# A minibinder against a DUF72 domain-containing protein

The binder covers an exposed strand of its target, a DUF72 domain-containing protein, along with neighbouring helices, loops and the N-terminus. All structures and binding effects here are computed rather than measured.

Target sequence: MVEFRHGSWTTDETFGLLRKLGVAYCSVDEPRLPNLPPPVVRVTAPIAYVRFHGRNRQKWWTHAEAWERYDSLYSEAELLEWVPRIRALADATQKCYAFFNNHARGQAAKNAQMLSQLLSTG

Starting binder, 63 residues: GPFSLDGAIVAPGDDLVVVQVTSNGRVQVLRLTDEQAERLAELYEEHDEEEIERLLEEVAAEQ

The two are predicted to dock like this:
């Protein structure tokens, strides 16, 4: 699978190439800032992947340590935005894996449990 | 390049969890050991999707 770090790759040309190669596009959630990938979901392979980086706008470009960028906890409302997207990805593939990169203070594990509960209660 | 990961999948001392959702709607939380998380980070950097899925299915089977 592949995760892009720049929004310029978010094009139909890129997705067409990934489908041809059978390489999964990794959908991402991160702050809505210039040049960052938008939260586009696309199926390009039989397995789908999503990666959550947290929405820490304030520390995204300005921090002492790299981990501070990801020091963020998703709210229930923010994760609810992703529930229909993840269900659509899973329905259109064999399965969907969601990764949380906001590890500080156990926030990734907390958010993974929240997302699991939201997906299970649907 | 545009494929580089910043902030790596694994941070030292953190629990790494992955949510698996299957096409039939089953939901499972996969908890990785430090070794599994390190291996996943390596496979992610190499874009080795087949080995990523193999690792995650092994974790799912252990739980």
């Amino acid at each position: 699978m592949v995760e892009f770090r720049h929004g310029s790759w978010t094009t139909d040309e890129t997705f067409g190439l990934l489908r041809k190669l059978g390489v999964a596009y990794c959908s991402v959630d991160e702050p809505r800032l210039p040049n960052l990938p938008p939260p586009v979901v696309r199926v390009t392979a039989p397995i789908a992947y999503v990666r959550f980086h947290g929405r820490n706008r304030q520390k995204w470009w300005t921090h002492a340590e790299a981990w501070e960028r990801y020091d963020s906890l998703y709210s229930e409302a923010e994760l609810l935005e992703w529930v229909p997207r993840i269900r659509a990805l899973a329905d259109a593939t064999q399965k969907c894996y969601a990764f949380f990169n906001n590890h500080a203070r156990g926030q990734a594990a907390k958010n993974a449990q929240m997302l699991s509960q939201l997906l299970s209660t649907g | 390049g545009p494929f580089s990961l910043d902030g790596a999948i694994v941070a030292p001392g953190d629990d790494l969890v992955v949510v698996q959702v299957t096409s039939n709607g089953r939901v499972q939380v996969l908890r990785l050991t430090d070794e599994q998380a390190e291996r996943l980070a390596e496979l992610y950097e190499e874009h080795d999707e087949e080995e990523i899925e193999r690792l995650l299915e092994e974790v799912a089977a252990e739980q």

Each variant is built on the running best and compared with it. Mutated residues belong to the binder, and the residues they contact belong to the target.

## The second helix and the paired strand

In Gly7→Arg + Ile52→Met, the loop glycine has no steady contact, and the isoleucine, in the second helix, rests on Met1. The binder bearing both is predicted to outperform the start and becomes the running best. Met52 keeps that contact and Arg7 finds no steady partner, so neither visibly explains the gain.

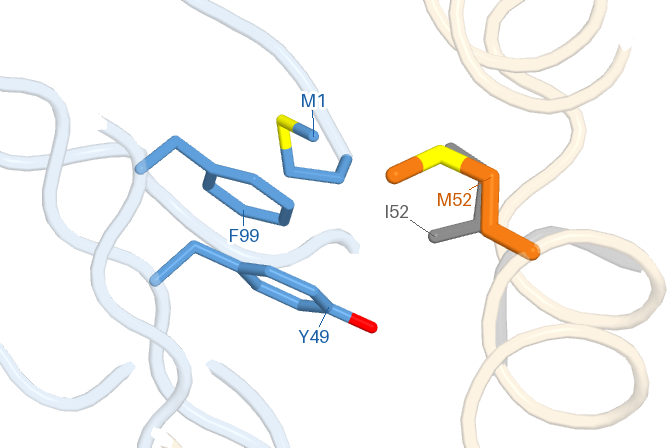
Ile52→Met near target Met1, Tyr49 and Phe99, with the old side chain gray, the new one orange and target residues blue. Here and below, any dashes link polar atoms that lie close in one sampled model; the text follows the consensus of the predictions, so the two can differ.

Arg7→Met + Glu57→Asp changes that arginine and a helix glutamate salt-bridged to Lys95. Modelled binding shows a large loss relative to the running best. Asp57 retains the bridge and Met7 stays unengaged, leaving the cause unclear.

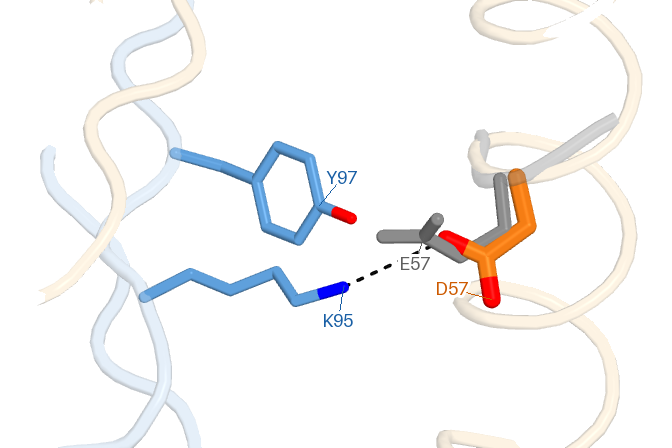
Glu57→Asp near target Lys95 and Tyr97.

Val21→Thr + Arg31→Phe replaces a strand valine, backbone-paired with Cys96 and nestled against Ile86 and Ala90, and a loop arginine grazing Gln113. When these are introduced, the predicted complex is much weaker. The binder shifts, and Thr21 stays paired but leaves Ile86 and Ala90, whose nonpolar surface probably suits a hydroxyl poorly.

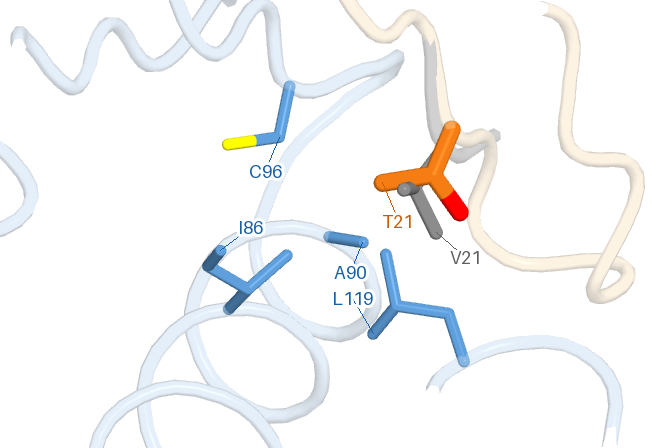
Val21→Thr near target Ile86, Ala90 and Cys96.

Glu49→Ile + Glu57→Val removes two helix acids, the first hydrogen-bonded to Met1 and Tyr49, the second bridged to Lys95. Predicted affinity worsens sharply. Ile49 only lies against Met1 and Val57 brushes Tyr97, suggesting that the lost polar bonds go uncompensated.

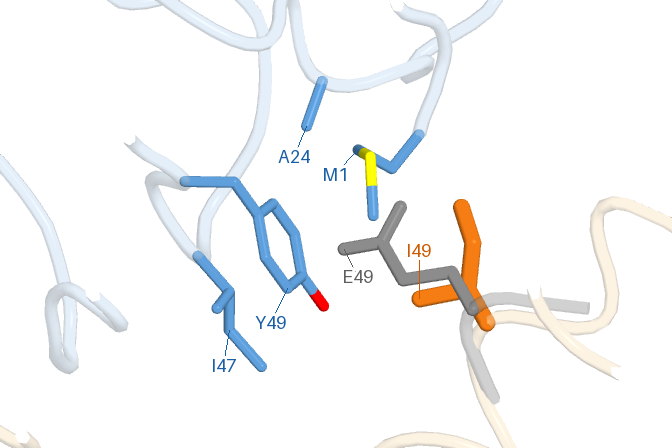
Glu49→Ile near target Met1 and Tyr49.

## The loops and adjoining helices

In Ile9→Leu + Ser23→Arg, the loop isoleucine grazes Tyr70, while the serine, just past the strand, pairs with the Gln94 backbone. The variant is expected to bind more strongly and is carried forward. Leu9 skims His103, and Arg23 adds a hydrogen bond to the Thr93 backbone, perhaps securing the strand's end.

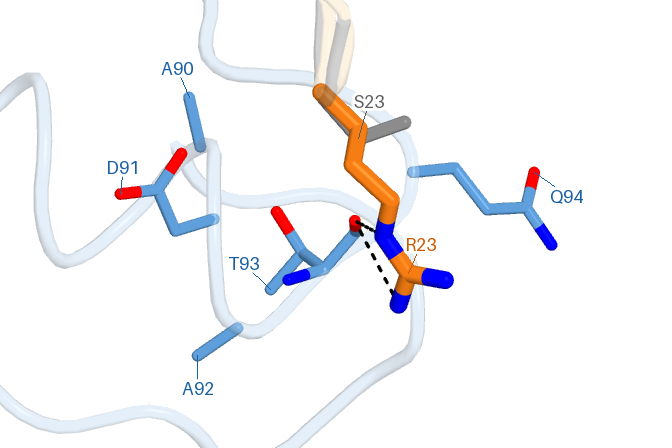
Ser23→Arg near target Thr93 and Gln94.

Asp14→Glu + His47→Gly alters loop residues hydrogen-bonded to the backbones of Gly106 and Met1, respectively. This binder is predicted to perform about like the running best, which stays. Glu14 also reaches His103 while Gly47 nearly loses Met1, changes that may cancel.

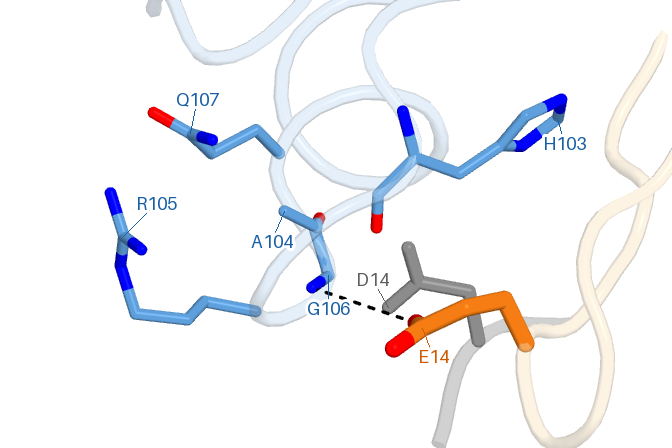
Asp14→Glu near target His103 and Gly106.

Asp14→Glu + His47→Gly + Glu49→Ala + Glu53→Asp repeats that pair, also changing Glu49, bonded to Met1 and Tyr49, and Glu53, which meets Ile47 and bridges to Lys95. Computed binding shows a gain, and all four are kept. In a shifted pose, Gly47 bonds to the Met1 backbone, Ala49 lies on Tyr49, and Asp53 keeps the bridge and adds a hydrogen bond to Tyr97. Binder Arg7 now bridges to target Glu3. Since the pair alone was neutral, the shorter helix side chains probably help, perhaps by allowing closer seating.

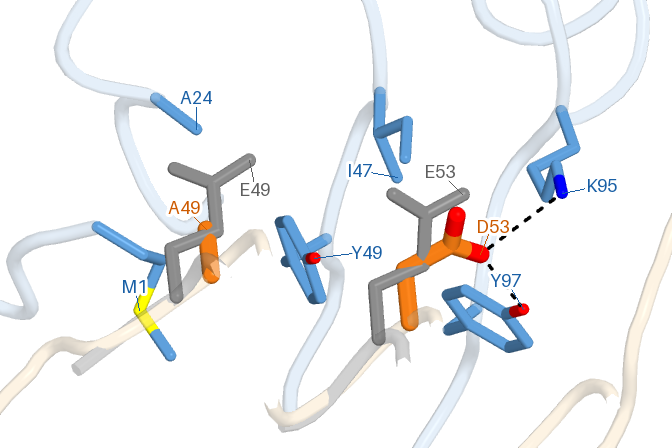
Glu53→Asp + Glu49→Ala near target Tyr49, Lys95 and Tyr97.

In Leu9→Ile + Arg23→Phe, the leucine touches Phe99 and His103, and the arginine engages Asp91, Thr93 and Gln94. With these mutations, the modelled complex is weaker. Ile9 has no steady contact, Phe23 keeps only Gln94, and binder Arg7 loses its Glu3 bridge, any of which could contribute.

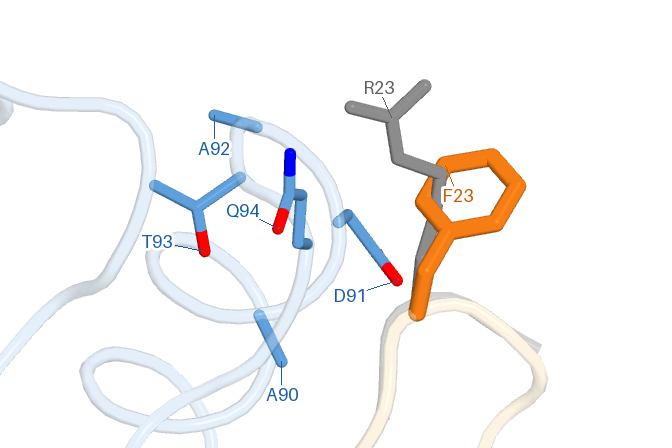
Arg23→Phe near target Asp91, Thr93 and Gln94.

## The N-terminal loop and the central contacts

Ala8→Val + Gln20→Leu + Tyr44→Phe changes loop, strand and first-helix residues hydrogen-bonded to Arg51, Tyr97 and Glu3, respectively. Predicted affinity falls steeply. All three bonds disappear, and new packing by Leu20 on Lys95 and Phe44 on Phe99 apparently fails to compensate.

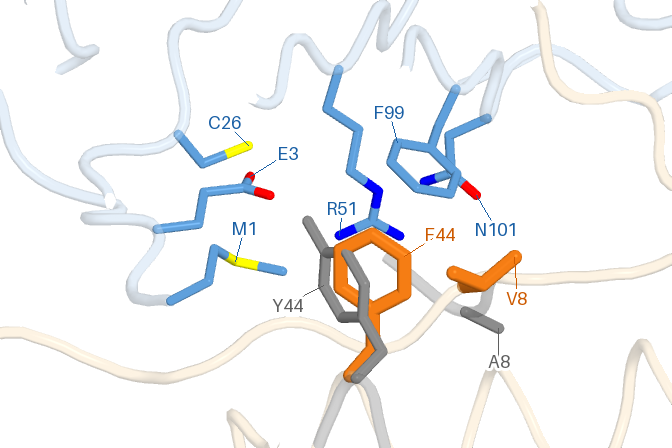
Tyr44→Phe + Ala8→Val near target Glu3, Arg51 and Phe99.

In Asp6→Leu + Glu14→Thr + Val21→Asp + Met52→Leu, Asp6 bridges to Arg5 and Arg69, Glu14 meets His103 and Gly106, Val21 covers Ile86 and Ala90, and Met52 touches Met1 and Tyr49. The variant is expected to bind far less strongly. The binder moves, and although Thr14 bonds to His103, the other three make only glancing contact. Placing a charge at the nonpolar Val21 site is one likely cause.

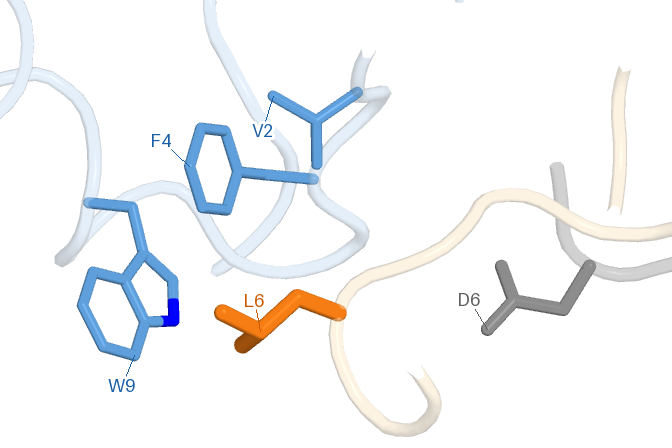
Asp6→Leu near target Val2, Phe4 and Trp9, with the old binder laid onto the new pose.

Asp6→Asn + Val21→Ala + Arg23→Ser + Leu30→Tyr replaces the same aspartate and valine, the arginine bonded to Thr93, and a second-strand leucine grazing Tyr97. This binder is predicted to underperform the running best by a wide margin. Asn6 lacks the salt bridges, Ala21 keeps only its backbone pairing, and Ser23 and Tyr30 scarcely reach the target. Lost charge and lost packing may both matter.

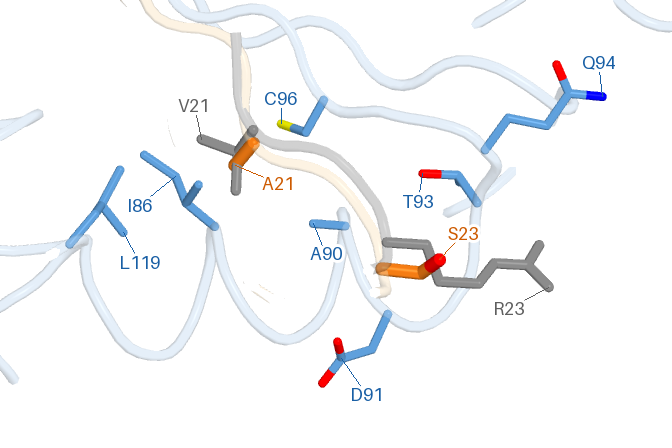
Val21→Ala + Arg23→Ser near target Ile86, Ala90 and Gln94.

Ser4→Pro + Ala8→Pro + Leu32→Pro alters loop residues of which only Ala8, backbone-bonded to Arg51, has a steady contact. Modelled binding shows a gain, and the variant becomes the running best. Pro8 keeps that bond, the other prolines stay unengaged, and binder Met52 gains target Phe99. Proline restricts the backbone and may hold these loops near their bound shape.

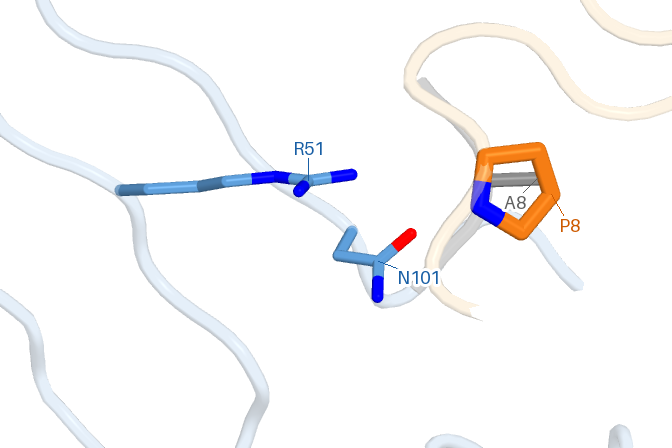
Ala8→Pro near target Arg51 and Asn101.

In Arg7→Glu + Val18→Pro + Tyr44→Trp + Glu57→Asp, Arg7 bridges to Glu3 and Glu30, strand residue Val18 covers Tyr97 and Phe99, Tyr44 bonds to Glu3, and Glu57 pairs with Lys95. Once these are introduced, the predicted complex is weaker. Asp57 keeps its bridge, but Glu7 loses both of its own, Pro18 leaves Tyr97, and Trp44 drops Glu3. Charge reversal beside the target's acids plausibly contributes.

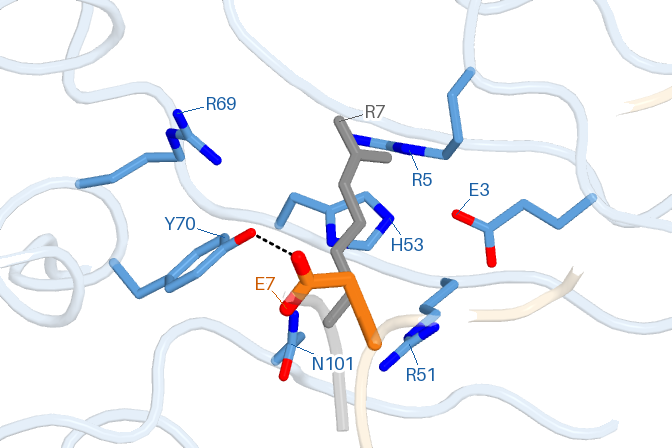
Arg7→Glu near target Glu3, Arg51 and Tyr70.

## The face of the target strand and its flanks

In Phe3→Leu + Arg23→Val + Asp53→Gln + Glu57→Thr, Phe3 has no steady partner, Arg23 bonds to the Asp91 and Thr93 backbones, and both acids bridge to Lys95. Computed affinity worsens. Val23 trades those bonds for packing, and neither Gln53 nor Thr57 bridges to the lysine, probably a cost of removing their charge.

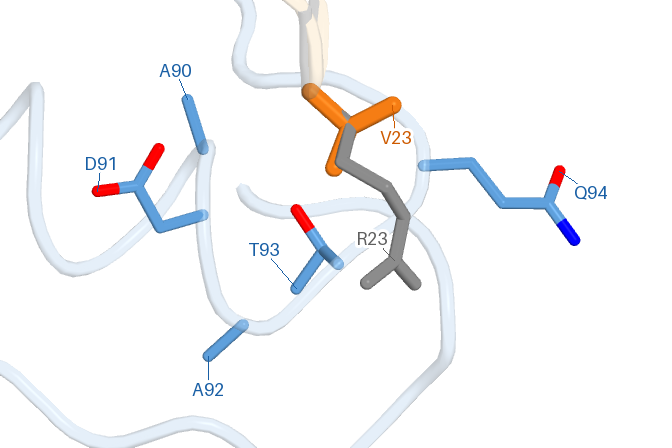
Arg23→Val near target Asp91, Thr93 and Gln94.

Glu14→Tyr + Met52→Tyr + Leu56→Phe + Glu57→Tyr replaces residues touching His103, Met1, Tyr97 and Lys95, respectively. The variant is expected to bind far less strongly. No reliable placement emerges, so crowding by the aromatic rings is only a conjecture.

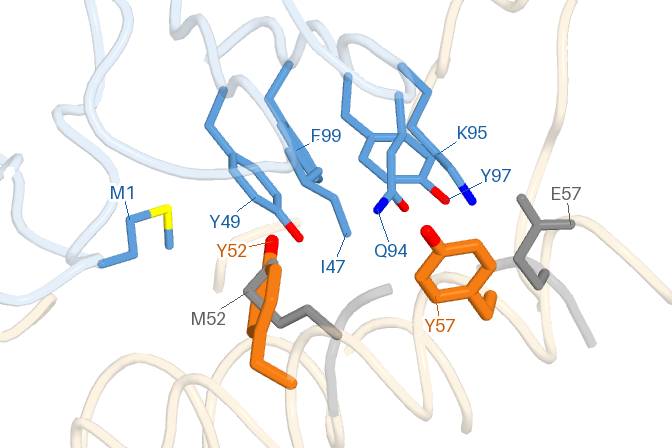
Met52→Tyr + Glu57→Tyr near target Tyr49, Lys95 and Tyr97, with the variant laid onto the earlier design's pose.

In Val10→Met + Val18→Ser + Leu56→Ile, Val10 grazes His103, Val18 covers Tyr97 and Phe99, and Leu56 leans on Tyr97. This binder is predicted to fall far short of the running best. Met10 and Ile56 keep similar contacts, but Ser18 loses Tyr97, suggesting that a small polar group covers these rings poorly.

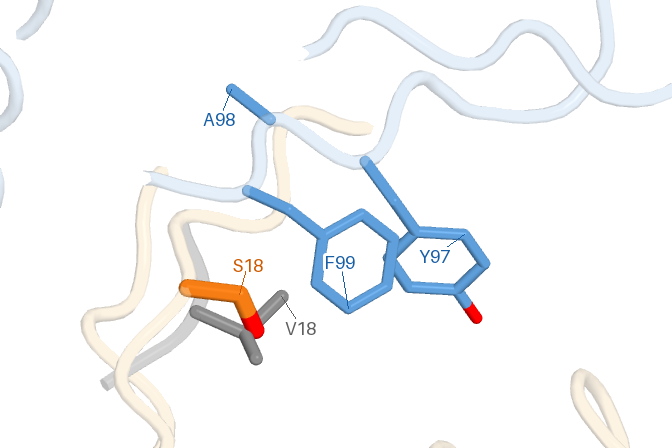
Val18→Ser near target Tyr97 and Phe99.

Gln20→Val + Arg23→Tyr + Leu56→Met changes the glutamine and leucine on Tyr97 and the arginine bonded to Asp91 and Thr93. Modelled binding is roughly at parity, and the running best stays. Val20 packs against Lys95 and Tyr97, Tyr23 against Gln94, and Met56 against Tyr97 and Phe99, possibly offsetting the lost hydrogen bonds.

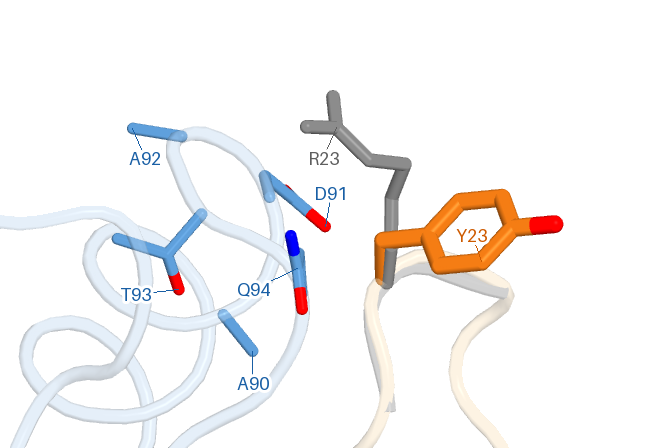
Arg23→Tyr near target Asp91, Thr93 and Gln94.

Leu9→Ala + Glu14→Asn + Gly47→Pro + Glu57→Leu replaces residues engaging Phe99, His103, Met1 and Lys95, respectively. With these in place, the computed complex is much weaker. Ala9 bonds to Arg51 instead, Asn14 disengages, Pro47 loses the backbone bond, and Leu57 cannot form a salt bridge. These losses probably add up.

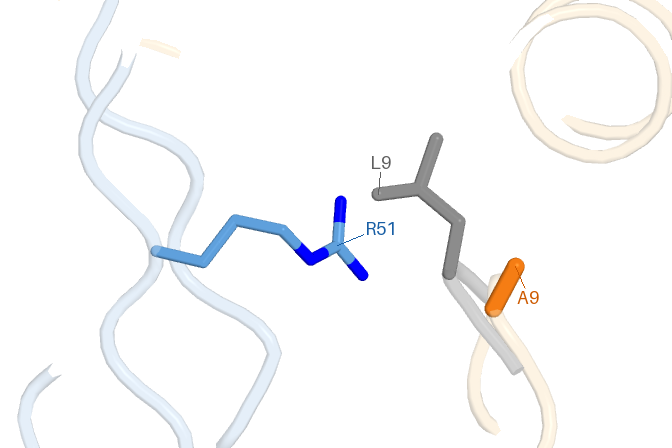
Leu9→Ala near target Arg51, with the old binder laid onto the new pose.

## The whole interface

The overall best is the Ser4→Pro + Ala8→Pro + Leu32→Pro variant, which inherits Arg7, Leu9, Glu14, Arg23, Gly47, Ala49, Met52 and Asp53. It is predicted to bind far better than the start, with a confidently modelled interface.

Final binder: GPFPLDRPLVAPGEDLVVVQVTRNGRVQVLRPTDEQAERLAELYEEGDAEEMDRLLEEVAAEQ

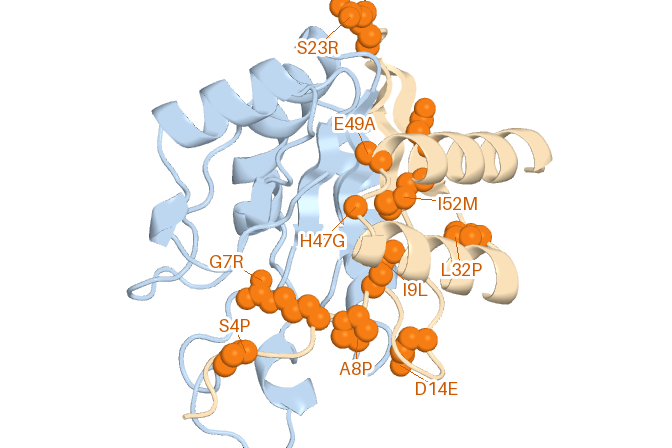
The final complex, with the target pale blue, the binder pale orange and side chains that differ from the start as orange spheres.

Because mutations came in groups, individual preferences are inferences. The predictions favor a binder strand paired with target Cys96 and Ala98, with nonpolar Val18 over Tyr97 and Phe99, and Val21 against Ile86 and Ala90. In the second helix, they favor small Ala49, flexible Met52, and acidic Asp53 and Glu57 facing target Lys95. In the loops, they favor positive Arg7 near target Glu3 and Glu30, Leu9 on Phe99, and prolines at 4, 8 and 32. Binder Tyr44 supplies a hydrogen bond to target Glu3, while positions 20, 23 and 56 allow some substitution.

The predictions disfavor polar or smaller residues at binder positions 18 and 21, replacing Arg7, Tyr44 or Glu57, and adding several aromatic rings to the second helix at once.